# Design review: a minibinder against a Bifidobacterium HNH domain-containing protein

The target is an HNH domain-containing protein from Bifidobacterium.

Target sequence: MSRRKTDNPSKKTCDMVDSRDGYRCVRCGRSLYAVSGSRHHRMLRKQAPKSIKHNVENLILLCGSGDTGCHGYVHANPAESYGKGWMVKSYEIPASKPLLTFHGWVLLHHDGTMAPYRMEKS

Starting binder sequence: MTEEEFMKELGGKSDLSDKGKKMKKMFRKFIKKKLPKIVEKYKNGEVKSEEDIYKLLKKWVKEDGIPFDSDDDNKGAILLIMKYLKSL

The predicted pose of the binder on its target:
């Protein structure tokens, strides 16, 4: 079996992620119709095993690129990103890690759905 | 910046699904149609700020019956429009 040169999510996976996120940056809510954007791997490509790397719950839409917009912000602020679920540690499970979005906290399910998550604050 | 450069930057590099590409095309047509009117209003002093652009786009989205939420869908476009206006 030859190795593929590209290591990217499938078209089906990309369709699911884009539809789940409403074609908007999950952090700021800006439409990717009006601003540039990309799919961000919550558990980074270099850290994620194959069973997680391109799963829908490991992918979120962010405006910008790796150095611009919210995508750039997330990479430039790792402590905040790990705390808010924009990044996921290699020993964590993306589907179990709460994600802060412009609508509030959610969990992203392996099947491509999402549900509100209640963060306990007194 | 030229109008062509503005339109090329609008939406930027985004690898969207087929449905998302369709919606982006519709949004770009809407902005391209309205841009000359915004430019005219900027030159005559009627448009001075991002808030003025926001109010115009919100009004036109509603009048044209476009399926975009003007509050969220227009924010990125407003920043780019203001950049374009300042470059004229």
């Amino acid at each position: 079996m030859s190795r593929r040169k590209t290591d990217n999510p499938s078209k089906k996976t990309c369709d699911m992620v884009d539809s789940r996120d409403g074609y908007r940056c999950v952090r700021c809510g800006r439409s990717l119709y009006a601003v540039s954007g990309s799919r961000h791997h919550r558990m980074l490509r270099k850290q994620a095993p194959k069973s997680i790397k391109h799963n829908v719950e490991n992918l979120i839409l962010l405006c910008g690129s790796g150095d611009t917009g919210c995508h750039g912000y997330v990479h430039a602020n790792p402590a905040e990103s790990y705390g808010k679920g924009w990044m996921v540690k290699s020993y964590e499970i993306p589907a179990s890690k709460p994600l802060l979005t412009f609508h509030g906290w959610v969990l992203l399910h392996h099947d491509g759905t999402m549900a509100p998550y209640r963060m306990e604050k007194s | 910046m030229t109008e062509e450069e503005f339109m090329k930057e609008l939406g930027g590099k985004s690898d969207l699904s087929d449905k998302g590409k369709k919606m982006k095309k519709m949004f770009r047509k809407f902005i391209k149609k309205k841009l000359p009117k915004i430019v005219e209003k900027y030159k005559n002093g009627e448009v001075k700020s991002e808030e003025d652009i926001y109010k115009l786009l919100k009004k036109w989205v509603k009048e044209d019956g476009i399926p975009f939420d003007s509050d969220d869908d227009n924010k990125g476009a407003i920043l780019l429009i203001m950049k374009y206006l300042k470059s004229l």

All structures and binding changes here are computed from predicted interfaces, not measured.

## G11L + K19F + A77W

The G11L + K19F + A77W variant comes out behind the starting template in the prediction. Binder G11, in a loop, makes a backbone hydrogen bond with target A34, while helical K19 and A77 only graze target Y23 and A34, respectively. With large hydrophobic side chains at all three, the binder cannot be placed reliably. Crowding is plausible, but no single mutation can be blamed.

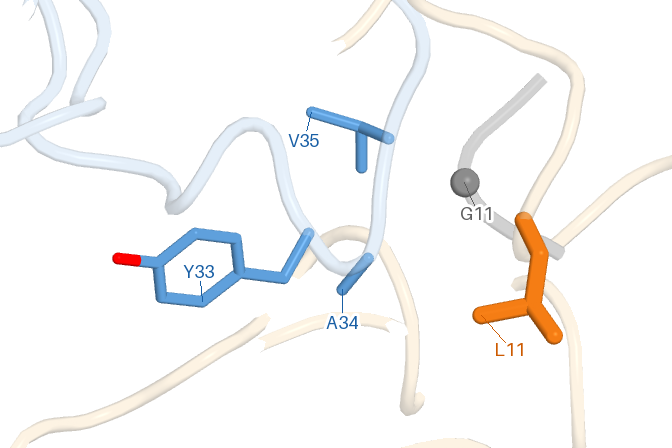
G11L near target Y33, A34 and V35, with the variant laid onto the earlier pose (old side chain gray, new one orange, target residues blue). Here and below, any dashes link polar atoms that lie close in one sampled model; the description keeps to bonds found in a majority of the models.

## F27V

F27V leaves the variant behind the template in the prediction. In the binder's second helix, F27 rests against target Y33 and A34. With valine, the docking becomes uncertain, probably because a short, branched side chain cannot cover the same surface as a ring.

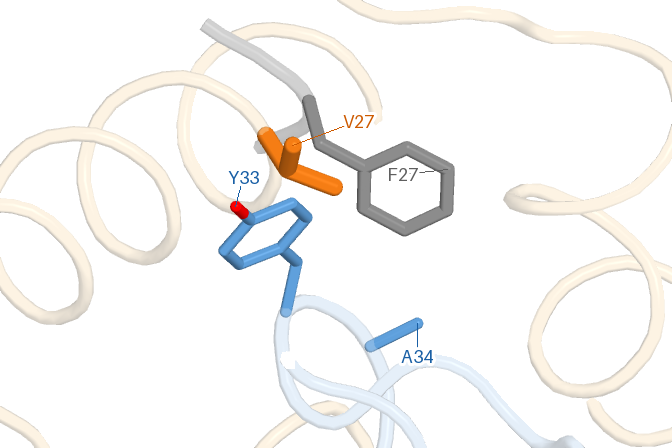
F27V with target Y33 and A34.

## K19Q

K19Q comes out level with the template in the prediction. Lysine and glutamine both just brush target Y23, so this binder position does not appear to need its positive charge. The template keeps K19.

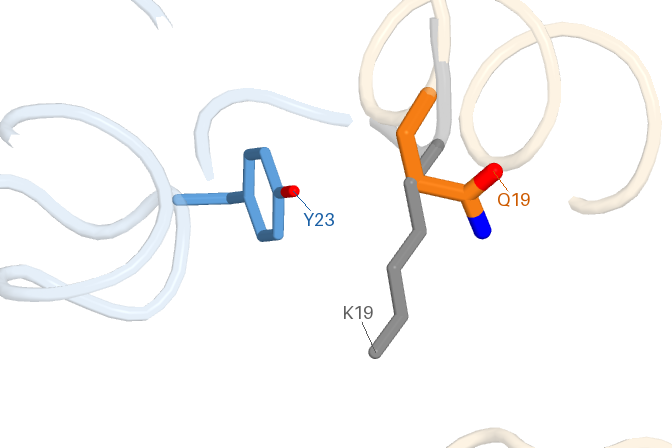
K19Q with target Y23.

## S17E

With S17E, the prediction puts the variant behind. Binder S17 lies in a loop against target D15, and its backbone hydrogen-bonds to target D18. Glutamate yields no dependable binding arrangement. It brings extra length and a negative charge to two helical aspartates, where a small neutral residue probably fits more easily.

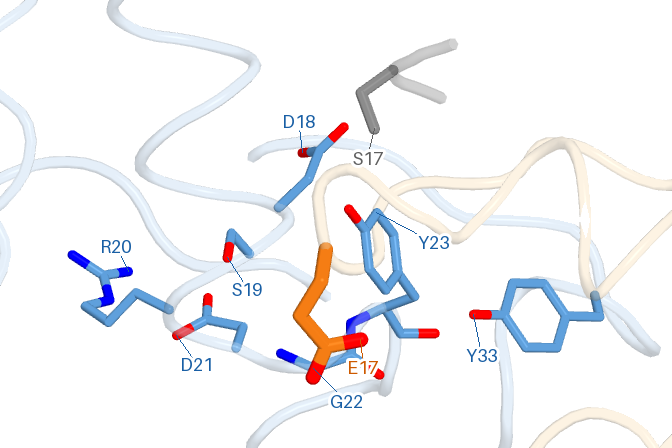
S17E near target D18, Y23 and Y33, among others, with the variant laid onto the earlier pose.

## D15Q + S17R + K24D

Together, D15Q + S17R + K24D come out behind in the prediction. Binder D15 holds target R39, a strand residue, through a salt bridge and a backbone hydrogen bond, and binder K24 leans on target Y33. Glutamine gives up the charge for that bridge, aspartate shortens the reach toward Y33, and arginine may be too large for the site of S17. The binder's placement becomes unclear, and any of these could be responsible.

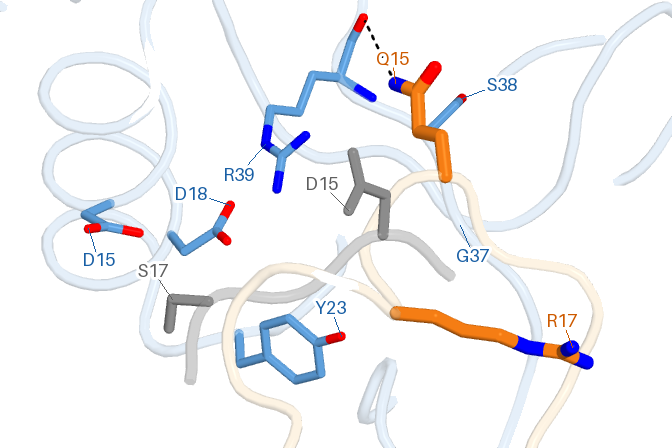
D15Q and S17R with target residues including D15, D18 and R39.

## V61I + D72K + D73Q

The V61I + D72K + D73Q variant comes out ahead in the prediction and becomes the template. Binder D73 trades its salt bridge with target R24 for glutamine packing against R24 and S31. Next to it in the loop, D72 skims target R24, G29 and S31, and K72 just as lightly meets R24, G29, R30 and F102. Position 61, in the third helix, has no lasting target contact either way.

Elsewhere, binder D15 gains a backbone hydrogen bond with target G37. The binder may be settling into a better fit, though the credit cannot be divided among the mutations.

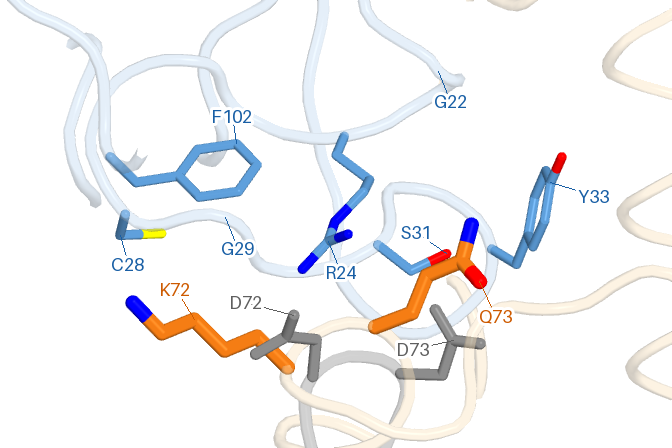
D73Q and D72K with target residues including R24, G29, S31 and F102.

## D18S + F27Y + L79N

The prediction places D18S + F27Y + L79N behind the new template. Binder D18 forms a salt bridge with target K11 that serine cannot make. F27Y adds a hydroxyl to the ring beside target Y33 and A34, and L79N turns a faint contact with target R30 polar. No clear binding geometry emerges; the lost charge pair and the altered ring are both candidate causes.

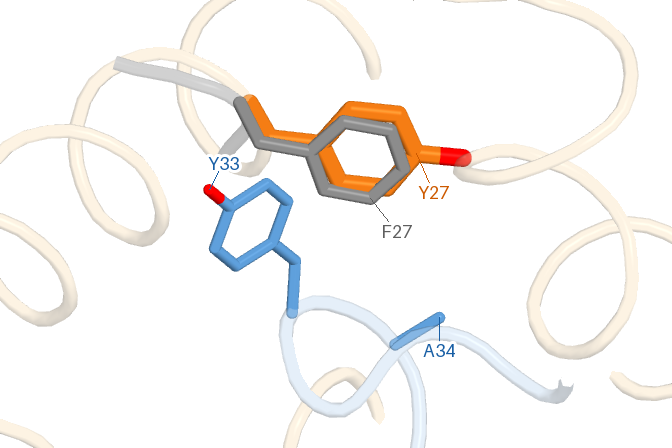
F27Y with target Y33 and A34.

## S17D + G20F + K24R

S17D + G20F + K24R comes out far behind in the prediction. In this template, binder S17 hydrogen-bonds to both target D15 and D18, a role for which another aspartate is poorly suited. G20F puts a ring where glycine only just meets target Y23 and Y33, and K24R alters the side chain lying against Y33. The complex is no longer well defined, perhaps through some mix of repulsion and crowding.

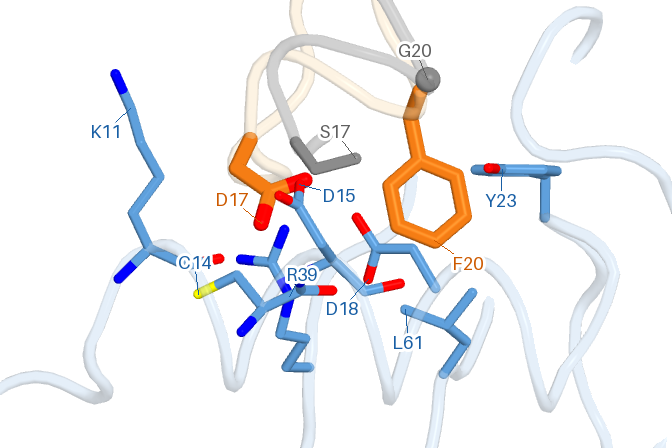
S17D and G20F near target D15, D18 and Y23, among others, with the variant laid onto the earlier pose.

## K19A + Q73D + N74L

Combining K19A + Q73D + N74L puts the variant far behind in the prediction. Binder K19 has only glancing contacts with target D15 and Y23, Q73 sits against target R24 and S31, and N74 has no consistent partner. Restoring aspartate at 73 might be expected to recover the R24 salt bridge, but the variant cannot be docked with any certainty. The loss is not traceable to one mutation.

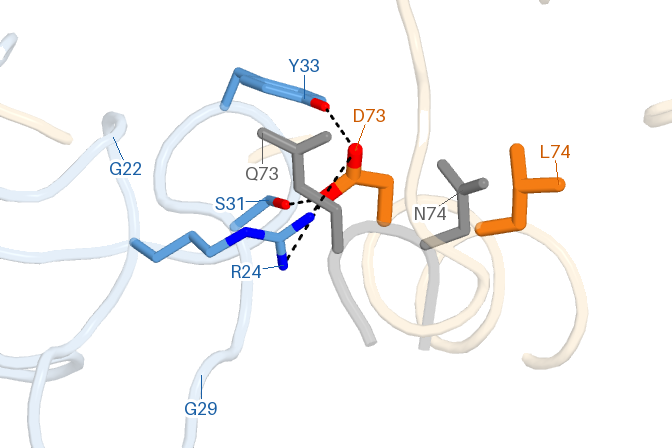
Q73D and N74L with target residues including R24, S31 and Y33.

## F27L

On its own, F27L comes out far behind in the prediction. The binder loses the ring against target Y33 and A34, and with it any reliable placement. Leucine is hydrophobic and suits a helix, so this result and F27V suggest that the site depends on phenylalanine's broad, flat shape.

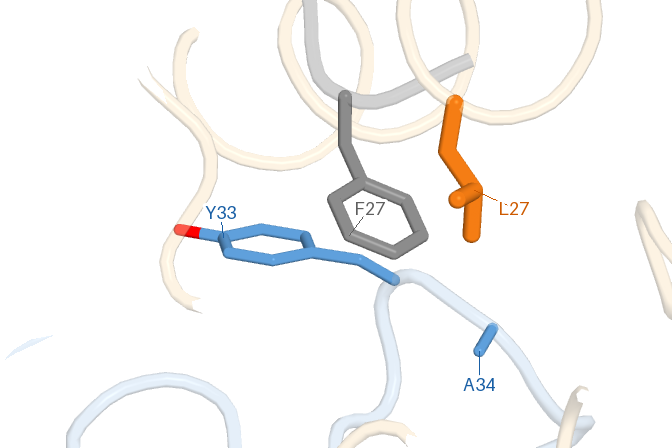
F27L with target Y33 and A34.

## K75V

For K75V, the prediction is a variant far behind the template. Binder K75, in the fourth helix, makes only marginal contact with target R30, yet valine leaves the binding mode unresolved. The contacts do not explain this, although valine's low helix propensity could matter.

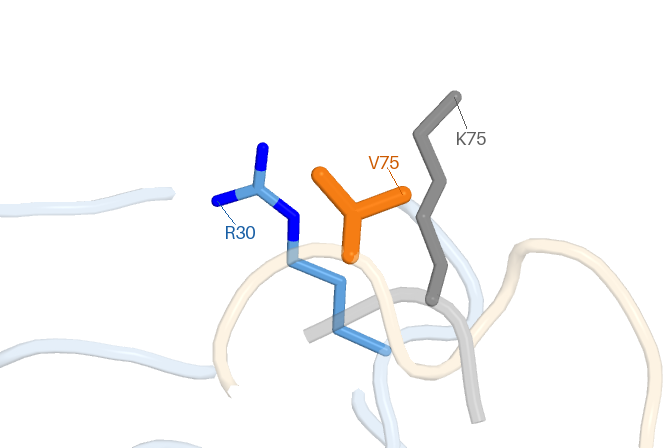
K75V with target R30.

## G11F + M23H + K24Y

The G11F + M23H + K24Y variant comes out far behind in the prediction. All three binder positions meet target Y33: G11 through backbone hydrogen bonding that also involves A34, and M23 and K24 through packing. With rings replacing a glycine and two flexible side chains, no convincing complex forms in the model. Collectively, they may be too bulky or rigid for this target loop.

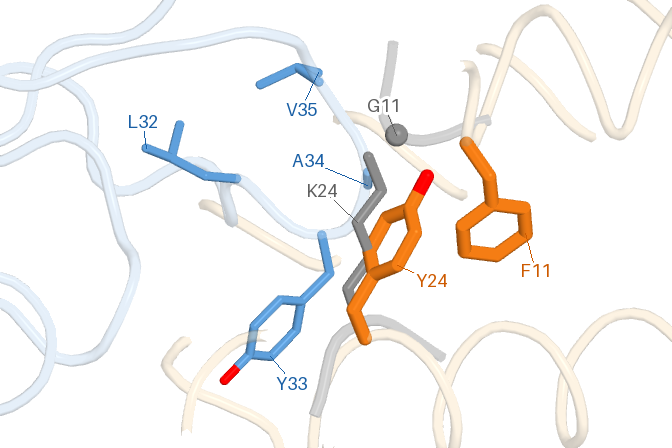
G11F and K24Y near target L32, Y33, A34 and V35, with the variant laid onto the earlier pose.

## L79E

L79E comes out ahead in the prediction and is carried into the template. In the binder's fourth helix, leucine hardly reaches target R30, whereas glutamate forms a salt bridge with it. Binder D15 also gains contact with target S38. The new charge pair is the likeliest source of the gain, and it is one that the asparagine tried earlier could not supply.

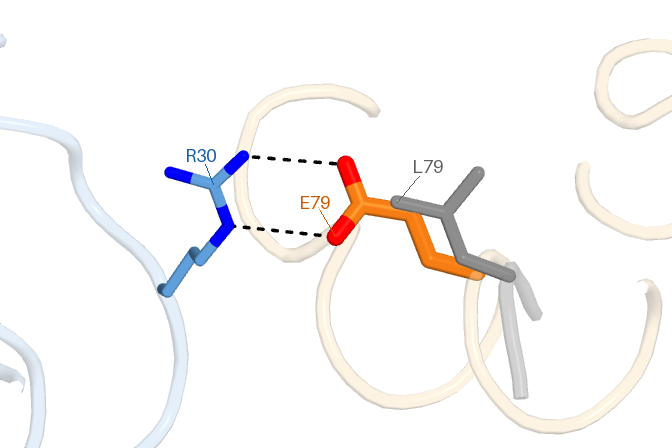
L79E with target R30.

## K13Y + M23H + Q73M

In the prediction, K13Y + M23H + Q73M comes out far behind. Binder K13 lightly touches target S36 and G37, M23 lies against target Y33, and Q73 now rests on target F102. After the changes, the binder's position is in doubt. M23H appears in two unfavorable variants, which makes it suspect, but it is never tested alone.

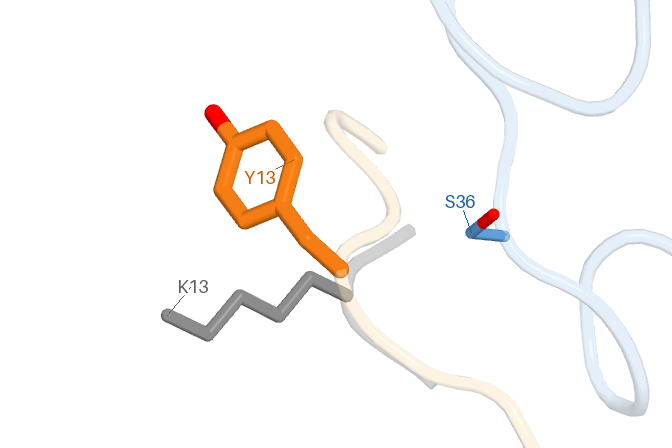
K13Y with target S36.

## N74M

N74M comes out neither ahead nor behind in the prediction, and the template keeps asparagine. Binder N74 has come to lie against target S31, while methionine finds no stable contact. Binder Q73 gains a hydrogen bond to the backbone of target G22, which may offset that loss.

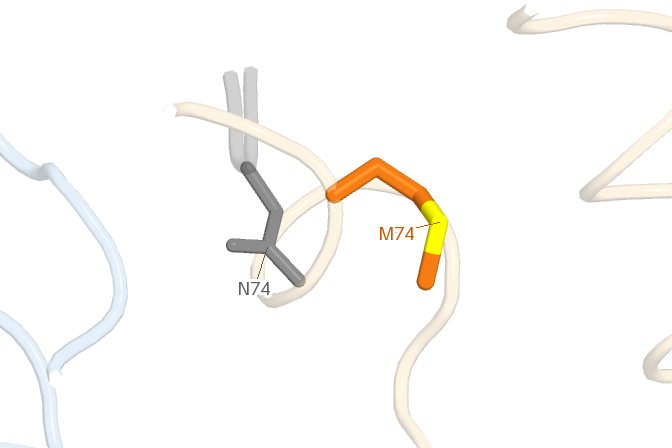
N74M, with the old binder laid onto the new pose and no target residue close enough to draw.

## I66M

With I66M, the variant comes out far ahead in the prediction and takes over as the template. Neither residue at this binder loop position keeps contact with the target. Farther along the chain, binder N74 gains a hydrogen bond to target S31, and binder K75 loses a close, like-charged approach to target R30. The effect therefore seems indirect: flexible, unbranched methionine may let the loop and the following helix sit more favorably.

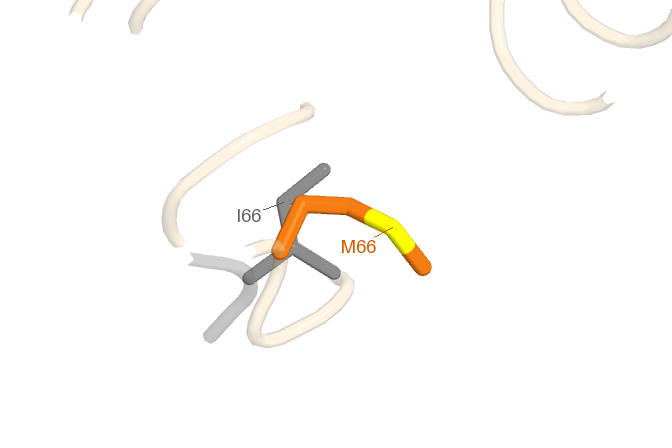
I66M, with no target residue close enough to draw.

## A77V

A77V sets the variant far behind in the prediction. Both alanine and valine, in the binder's fourth helix, only graze target A34, but the interface shifts around them. Binder D15 loses contact with target S38, Q73 leaves target F102, and N74 loses its hydrogen bond to target S31. A new hydrogen bond from binder S17 to target D15 does not make up for this. Together with the earlier tryptophan variant, this suggests little room for more than alanine.

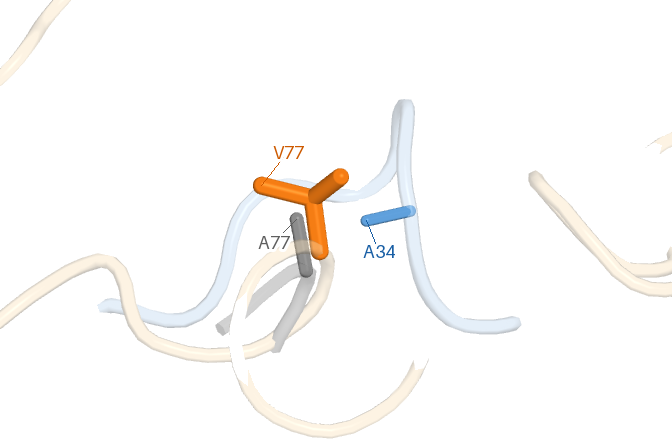
A77V with target A34.

## The resulting design

The best design carries V61I + I66M + D72K + D73Q + L79E. It comes out far ahead of the start in the prediction, with a confidently modelled interface.

Final sequence: MTEEEFMKELGGKSDLSDKGKKMKKMFRKFIKKKLPKIVEKYKNGEVKSEEDIYKLLKKWIKEDGMPFDSDKQNKGAIELIMKYLKSL

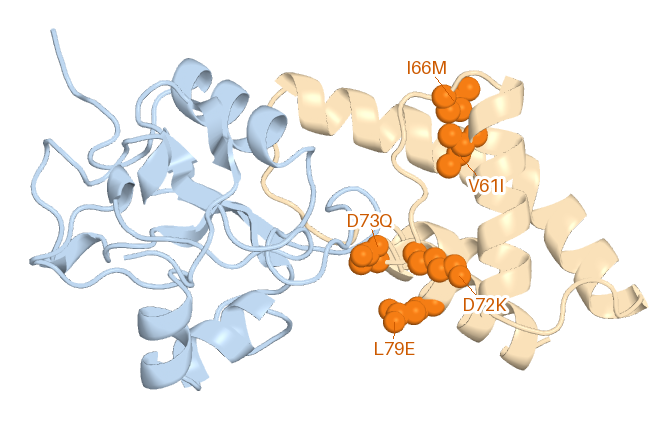
The whole final complex, with the target pale blue, the binder pale orange and side chains that differ from the start as orange spheres.

## What this target wants

The predictions favor a hydrophobic cradle for target Y33, built from binder M23, K24, F27 and F68. Phenylalanine at 27 has the clearest support, since both aliphatic replacements are unfavorable alone. Beside it, binder L16 meets target L32, G11 bonds to the backbone of A34, and S14 bonds to the backbone of L32, V35 and G37. Small, neutral S17 suits the acidic pair of target D15 and D18.

The modelled interface answers the target's arginines with acids: binder D15 with R39, D69 and D71 with R24, and E79 with R30. Of these, only E79 is tested in isolation. Neutral polar residues complete the site, with binder Q73 against target F102 and N74 hydrogen-bonding to target S31, although methionine at 74 is tolerated before I66M is introduced. Methionine at 66 is strongly favored despite making no steady contact itself.

The predictions argue against smaller aliphatic residues at binder position 27, glutamate at 17, and valine at 75 or 77. Bulky residues at 11 and 20, and replacements at 23 and 24, also fare poorly, though only in combinations. A faint contact is no guarantee that a position is free to change: K19 accepts glutamine, while K75 and A77 prove highly sensitive in the model.